# Side-chain edits in a minibinder against a Levilactobacillus surface layer protein

The target is the surface layer protein A domain-containing protein from Levilactobacillus.

Target sequence: MRKIAKLAMTAMTVLLVGGTVSTTASAATWHKGTPKALRGKYQGKRTSSVQGFGPAYTLTAKKFDISESNMPDQLVTHLKYKKIGTHLYRLKGHMAKSGFVLGGNMDYAVYRKSKTFAYTGYSYHKKHGFSKYDYAKKVNHFKDGGAILH

Starting binder sequence: SSSEKFRRILTILYHDQKIFLERQVRLDSIEGEGEKEDFKRKMKDGFIDSLRDLYRENYDEFGSPENERRLEEYLELVRGL

A model of the two together, with the target as the first chain:
């Protein structure tokens, strides 16, 4: 287990508040799959030193795969999207049931700018934006351990 | 010892379950307070089952009255999430 490393997410919140949303882009129709800009691997920070790894996300053309420490895999397929602002997308799909992962229809707000990734529920995002726990960074390979989010 | 190893495993799993539940509530954007509690209860039932299965499947290594007591303590923590 890695030693605790302090990392403040305050700067991330300021950056997201300063982002722009284009209402003109919101007229776009739904597209099958995922936008190219969102595809990649992303890893968030651990929330404590006892967590085995920070959440690991993989987006491909057709799948959104979510792996959290010691949890059943979360696989979302039948994806469709539309751009709802600058760097911001609405992504819908179906999550398979797996153990205590209940599954069902999913409706996400997803952010991508440079190496920064975030996602949360679309309705939650409209009311609250992204919290510090929603963020991850683009990676080439997932890592065990990592820095701890404060 | 077997007892301390089991306790450490439960601590790790409880923390992961707590964070997972907190995220799932936000991801589903559940609006009604009753529906939110119902969703949380279903997930917590699954967490409880997984901890019981862990103990049962590893009884040869961890089975003891002490570890059974520890399991029950952690199940109660999960119920309180």

Nothing here is measured; all structures and outcomes are computed predictions.

1. Incorporating F47V into the starting design is predicted to reduce affinity. Binder F47, on helix 2, rests against F100 in a target loop, and valine still reaches that ring. However, binder M43 loses its own contact with target F100, binder F20 leaves target E68, and binder R23 drops its hydrogen bond to target Y57. New contacts from binder H15 and D16 do not make up the difference. The small, branched valine may support its neighbours less well than phenylalanine does. The starting design remains the current lead.

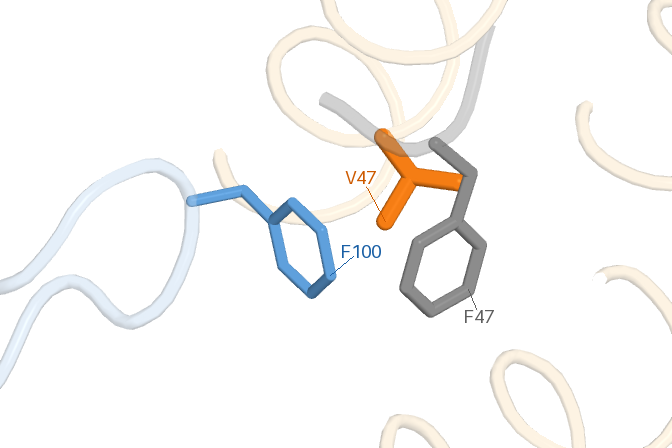
F47V beside target F100, with the old side chain in gray, the new one in orange and the target in blue. These views use one predicted model apiece and draw its polar contacts as dashes; some don't hold up in repeat predictions, and the text doesn't count them.

2. Variant E31D behaves in the model as a binder about equivalent to the current lead. Binder E31 lies in the loop after helix 1 and forms a salt bridge with target K127. Aspartate is one methylene shorter but carries the same charge and keeps the bridge, probably because a loop and a flexible lysine can absorb the difference in reach. The edit is not carried forward.

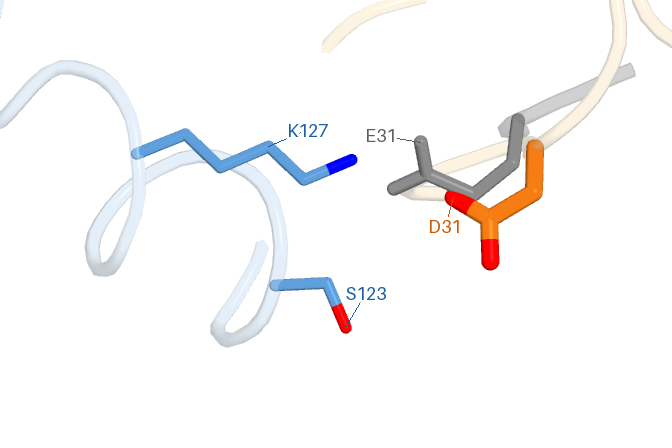
E31D with target S123 and K127.

3. Computed against the current lead, I19T is roughly flat for binding. Binder I19, on helix 1, leans on target T47, whereas the smaller, more polar threonine only grazes target T47 and Q51. Elsewhere, binder S29 gains contact with target Y124, and binder M43 loses contact with target F100. Close hydrophobic contact at position 19 appears to contribute little. The current lead keeps I19.

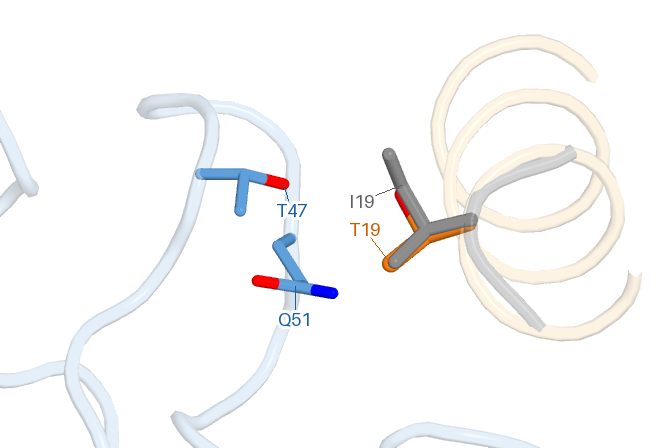
I19T with target T47 and Q51.

4. The D28R variant's predicted engagement with the target intensifies greatly. Binder D28, at the end of helix 1, has no consistent partner on the target. Arginine donates a hydrogen bond to the backbone of target L102 and lies against target L102 and M106. Its chemistry plausibly suits this site twice over: the guanidinium group can bond to a backbone carbonyl, while the long aliphatic stem can cover hydrophobic side chains. In addition, binder F20 reaches target V101, binder K42 reaches target L102, and binder S29 bonds to the backbone of target S123. This variant becomes the current lead.

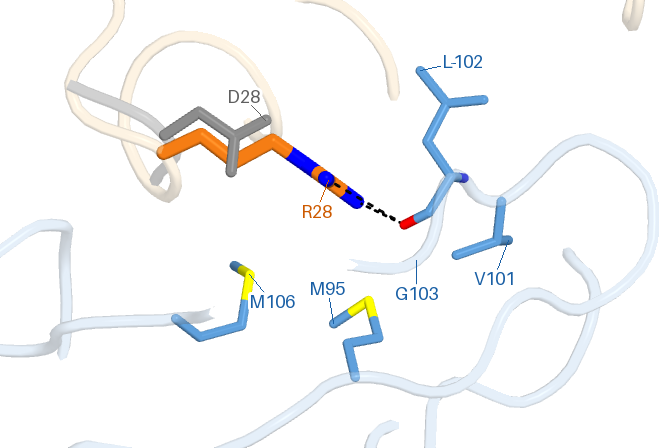
D28R with target M95, V101, L102, G103 and M106.

5. If L13Y and R23Y are tested together, they should come out far behind the current lead. Both sit on helix 1. At position 13, tyrosine touches target N70 as leucine does. Binder R23, however, hydrogen-bonds to target Y57 and the backbone of target Y133, and its replacement merely brushes target E68 and Y133. A rigid, neutral ring is a poor mimic of a flexible, charged donor, so R23Y is the likelier cause, although the paired edits cannot be separated. Neither is kept.

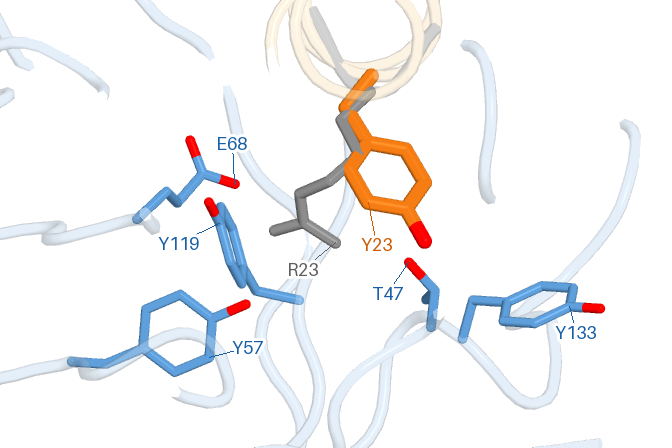
R23Y with target T47, Y57, E68, Y119 and Y133.

6. L13I on the binder leaves predicted binding about flat against the current lead. Isoleucine makes only glancing contact with target N70, where leucine sits closely, and binder Q17 picks up contact with target M71. Asparagine offers little hydrophobic surface, which may explain why loosening this contact has no evident cost. The current lead is unchanged.

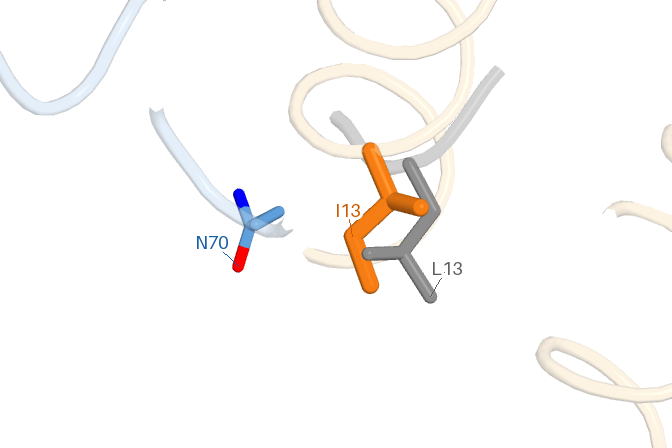
L13I with target N70.

7. Incorporating G46H is expected to reduce affinity. Binder G46, on helix 2, is just within reach of target F100, and histidine makes firmer contact with that ring. At the same time, binder F20 loses target V101 and binder K42 loses target L102. One reading is that glycine leaves room for this target loop to settle against the binder, and an added side chain gets in its way. The current lead keeps G46.

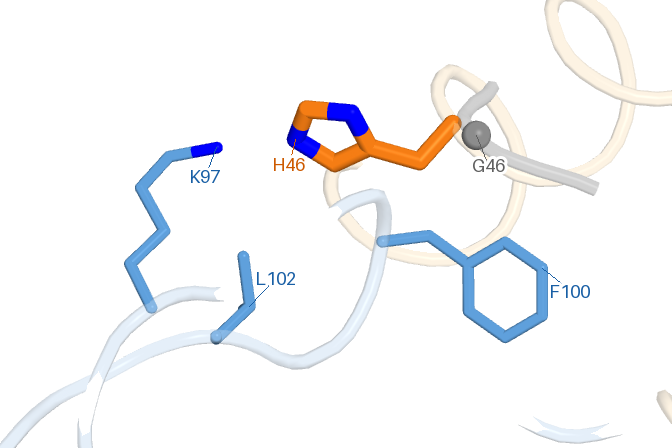
G46H with target K97, F100 and L102.

8. The variant carrying S29V and F47L is modelled as a binder roughly equivalent to the current lead. Binder S29, in the loop, hydrogen-bonds to the backbone of target S123 and Y124. Valine has no hydroxyl and instead sits against target N105, making a backbone-to-backbone hydrogen bond with it. Binder L47 keeps contact with target F100 and adds target M71. The binder also shifts on the target, with its L13 moving from target N70 to V50. Gains and losses may cancel in this altered arrangement, so neither edit is shown to be neutral alone. Neither is carried forward.

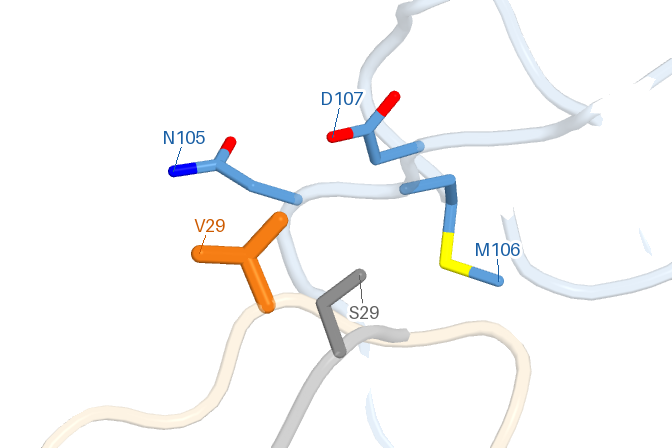
S29V with target N105, M106 and D107, with the old binder superimposed on the new pose.

9. With S29W and F47I, predicted engagement with the target fades sharply. Tryptophan spreads across target S123, Y124, K127 and H128, but serine's hydrogen bonds to the target backbone disappear, as does the salt bridge from binder E31 to target K127. Binder I47 still touches target F100, though it shares the beta branching of the valine in variant 1. Either edit could contribute, and broader contact seems a poor exchange for well-placed polar bonds. The current lead stands.

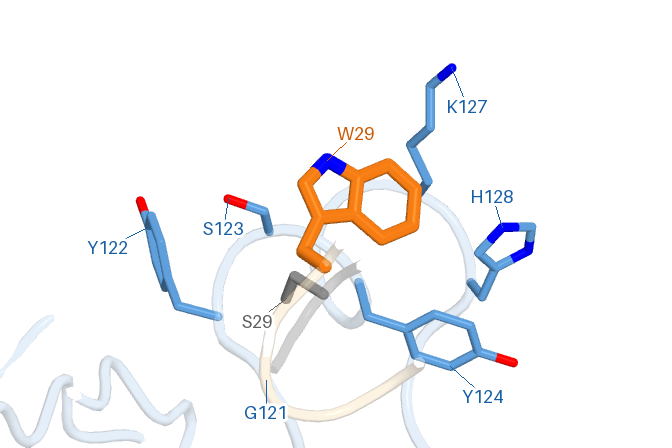
S29W with target G121, Y122, S123, Y124, K127 and H128.

10. If F20A is tested, it should come out behind the current lead. Binder F20 projects from helix 1 among target E68, M71, Q74, F100 and V101, bridging two stretches of the target chain. Alanine's methyl group reaches only M71 of that group, and binder L27 also loses contact with target Y108. The likely cost is the space left unfilled when the ring is removed. F20 stays.

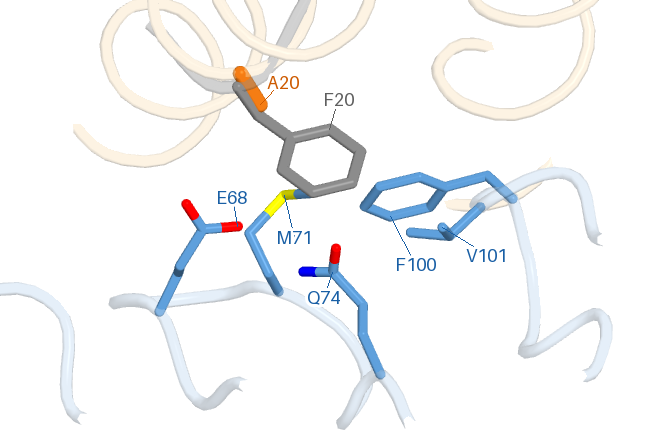
F20A with target E68, M71, Q74, F100 and V101.

11. R26G on the binder brings predicted binding down relative to the current lead. Binder R26, late in helix 1, lies against target Y124, a common pairing of arginine with an aromatic ring. Glycine gives up that contact and makes a main-chain hydrogen bond with target G121. Binder F20 also loses target F100, and binder L27 loses target Y108. The missing side chain may be responsible, as may glycine's tendency to loosen a helix. The edit is dropped.

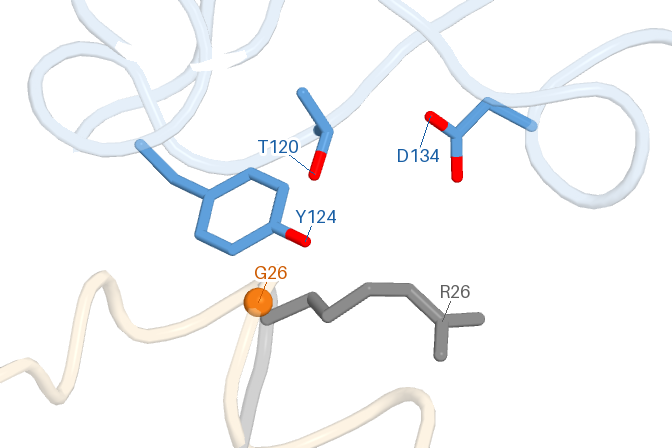
R26G with target T120, Y124 and D134.

12. Incorporating F20N and L27D is predicted to reduce affinity. Asparagine at position 20, like alanine, retains only target M71. Binder L27, near the end of helix 1, nestles against the target strand residues Y108, Y119 and T120. Aspartate keeps Y108 of these and adds a main-chain hydrogen bond with target D107, while binder R23 loses its bond to target Y57. Variant 10 suggests that removing the F20 ring could be enough to explain the result, which leaves the effect of a charge at position 27 uncertain. Neither edit is kept.

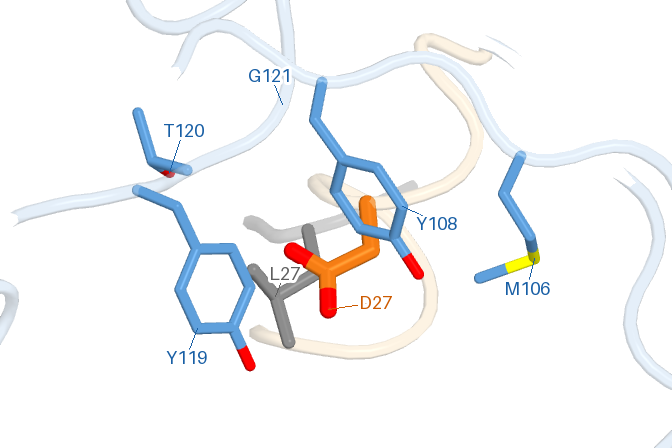
L27D with target M106, Y108, Y119, T120 and G121.

13. Variant F20R behaves in the model as a compromised binder. Arginine hydrogen-bonds to the backbone of target S69 and touches target M71, but gives up the ring's contacts with target E68, Q74, F100 and V101. Contacts earlier in helix 1 also rearrange, with binder D16 leaving target S69 and bonding to target T47. Taken with alanine and asparagine, this suggests that the site favors a broad hydrophobic face, for which length and a hydrogen bond are no substitute. The current lead keeps F20.

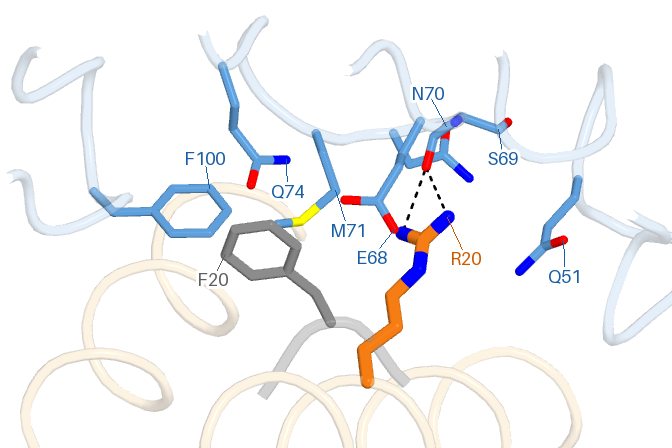
F20R with target Q51, E68, S69, N70, M71, Q74 and F100.

14. Computed against the current lead, M43V with F47W is negative for binding. Both edits lie on helix 2. Binder M43 spans target F100 and L102, whereas the shorter valine reaches only L102. Tryptophan at position 47 maintains contact with target F100, but binder S50 loses that ring and binder F20 loses target E68 and Q74. The larger indole may crowd its neighbours, although its effect cannot be separated from the shortening at position 43. The current lead is unchanged.

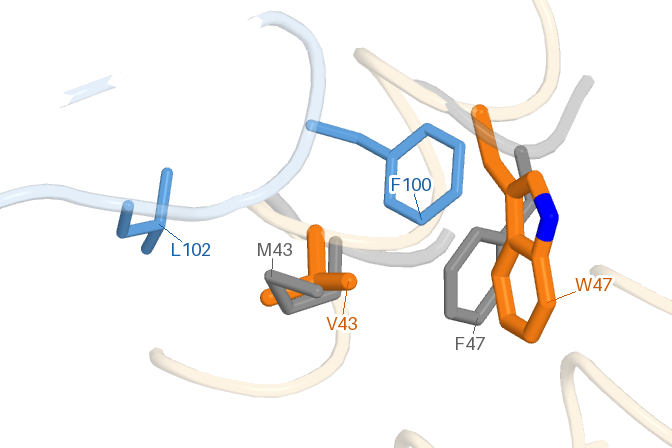
M43V and F47W with target F100 and L102.

15. The G46I variant's engagement with the target is expected to fade greatly. Like histidine in variant 7, isoleucine presses against target F100, which glycine hardly meets, and this time binder S50 loses its contact with the ring. The contact changes alone do not explain so large a drop. A plausible inference is that space here is tight, and a side chain that branches next to the backbone is especially hard to accommodate. G46 stays.

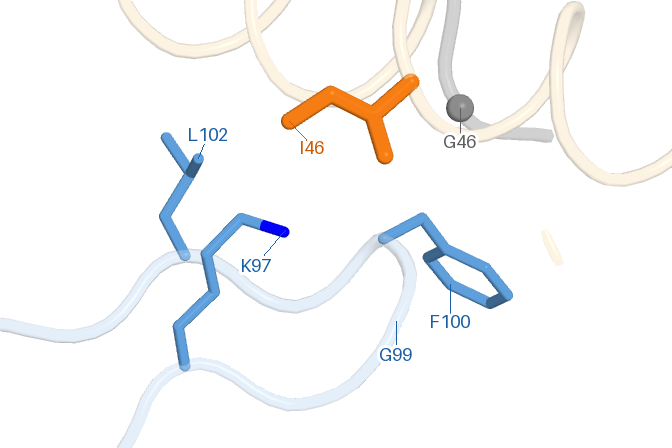
G46I with target K97, G99, F100 and L102.

16. If D16S and L27N are tested together, they should come out ahead of the current lead. Binder D16, on helix 1, hydrogen-bonds to target S69 and N70, and the smaller, neutral serine keeps the bond to N70. At position 27, asparagine gives up leucine's contact with target Y108 but stays against target Y119 and hydrogen-bonds to both Y119 and T120. An amide of about leucine's size can both donate and accept hydrogen bonds, which may suit these hydroxyl-bearing residues. Binder I12, R23 and S29 gain contact with target V50, E68 and Y124 respectively, while binder L13 loses target N70 and binder M43 loses target F100. Neither edit is tried alone, so the credit belongs to the pair, and both are carried forward.

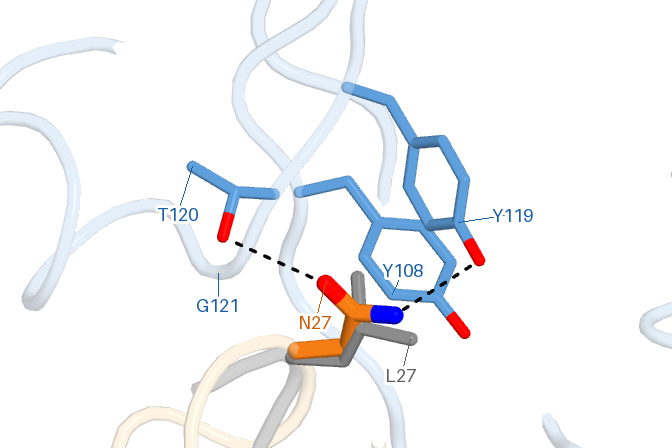
L27N with target Y108, Y119, T120 and G121.

The best design overall is variant 16, which carries D16S, L27N and D28R. It is predicted to bind far better than the starting design, and its interface is modelled with confidence.

Final binder sequence: SSSEKFRRILTILYHSQKIFLERQVRNRSIEGEGEKEDFKRKMKDGFIDSLRDLYRENYDEFGSPENERRLEEYLELVRGL

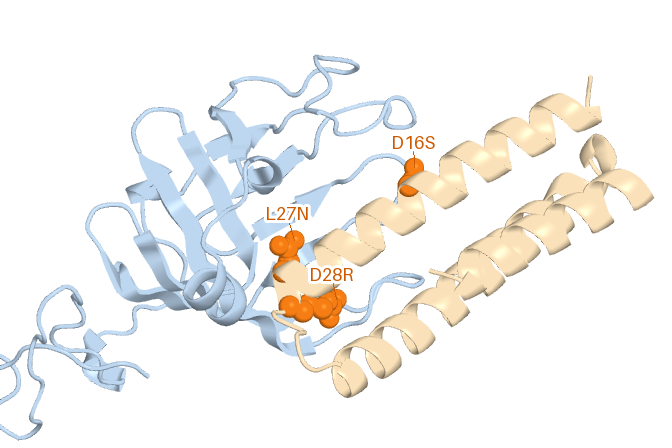
The whole final complex, with the target in pale blue, the binder in pale orange and the side chains that differ from the start as orange spheres.

Against this target, the predictions favor a closely fitted hydrophobic patch around target M71 and the target loop from F100 to L102. Phenylalanine at binder position 20 fills this site, with support from binder F39, K42, M43, F47 and S50 on helix 2. Glycine is preferred at binder position 46, apparently because it leaves room for target F100. No replacement tried improves on binder F47, and leucine holds level only in a paired variant with a shifted pose. At the edge of the patch, arginine at binder position 28 gives the clearest single gain, reaching both the backbone and the hydrophobic surface of the target.

Around this patch, the predictions favor well-placed polar groups. Binder R23 pairs with target Y57 and E68, binder R26 lies against target Y124, and the small binder S29 bonds to the backbone of target S123 and Y124. Binder S16 and N27 are favored together, the first bonding to target N70 and the second to target Y119 and T120. Either acidic residue serves at binder position 31 opposite target K127, and binder positions 13 and 19 tolerate the modest edits tried alone.

The predictions argue against small or polar replacements for binder F20, bulk at position 46, valine at 47 and glycine at 26. With less certainty, because the edits come in pairs, they also argue against aromatic rings at binder positions 23 and 29, and against isoleucine or tryptophan at 47.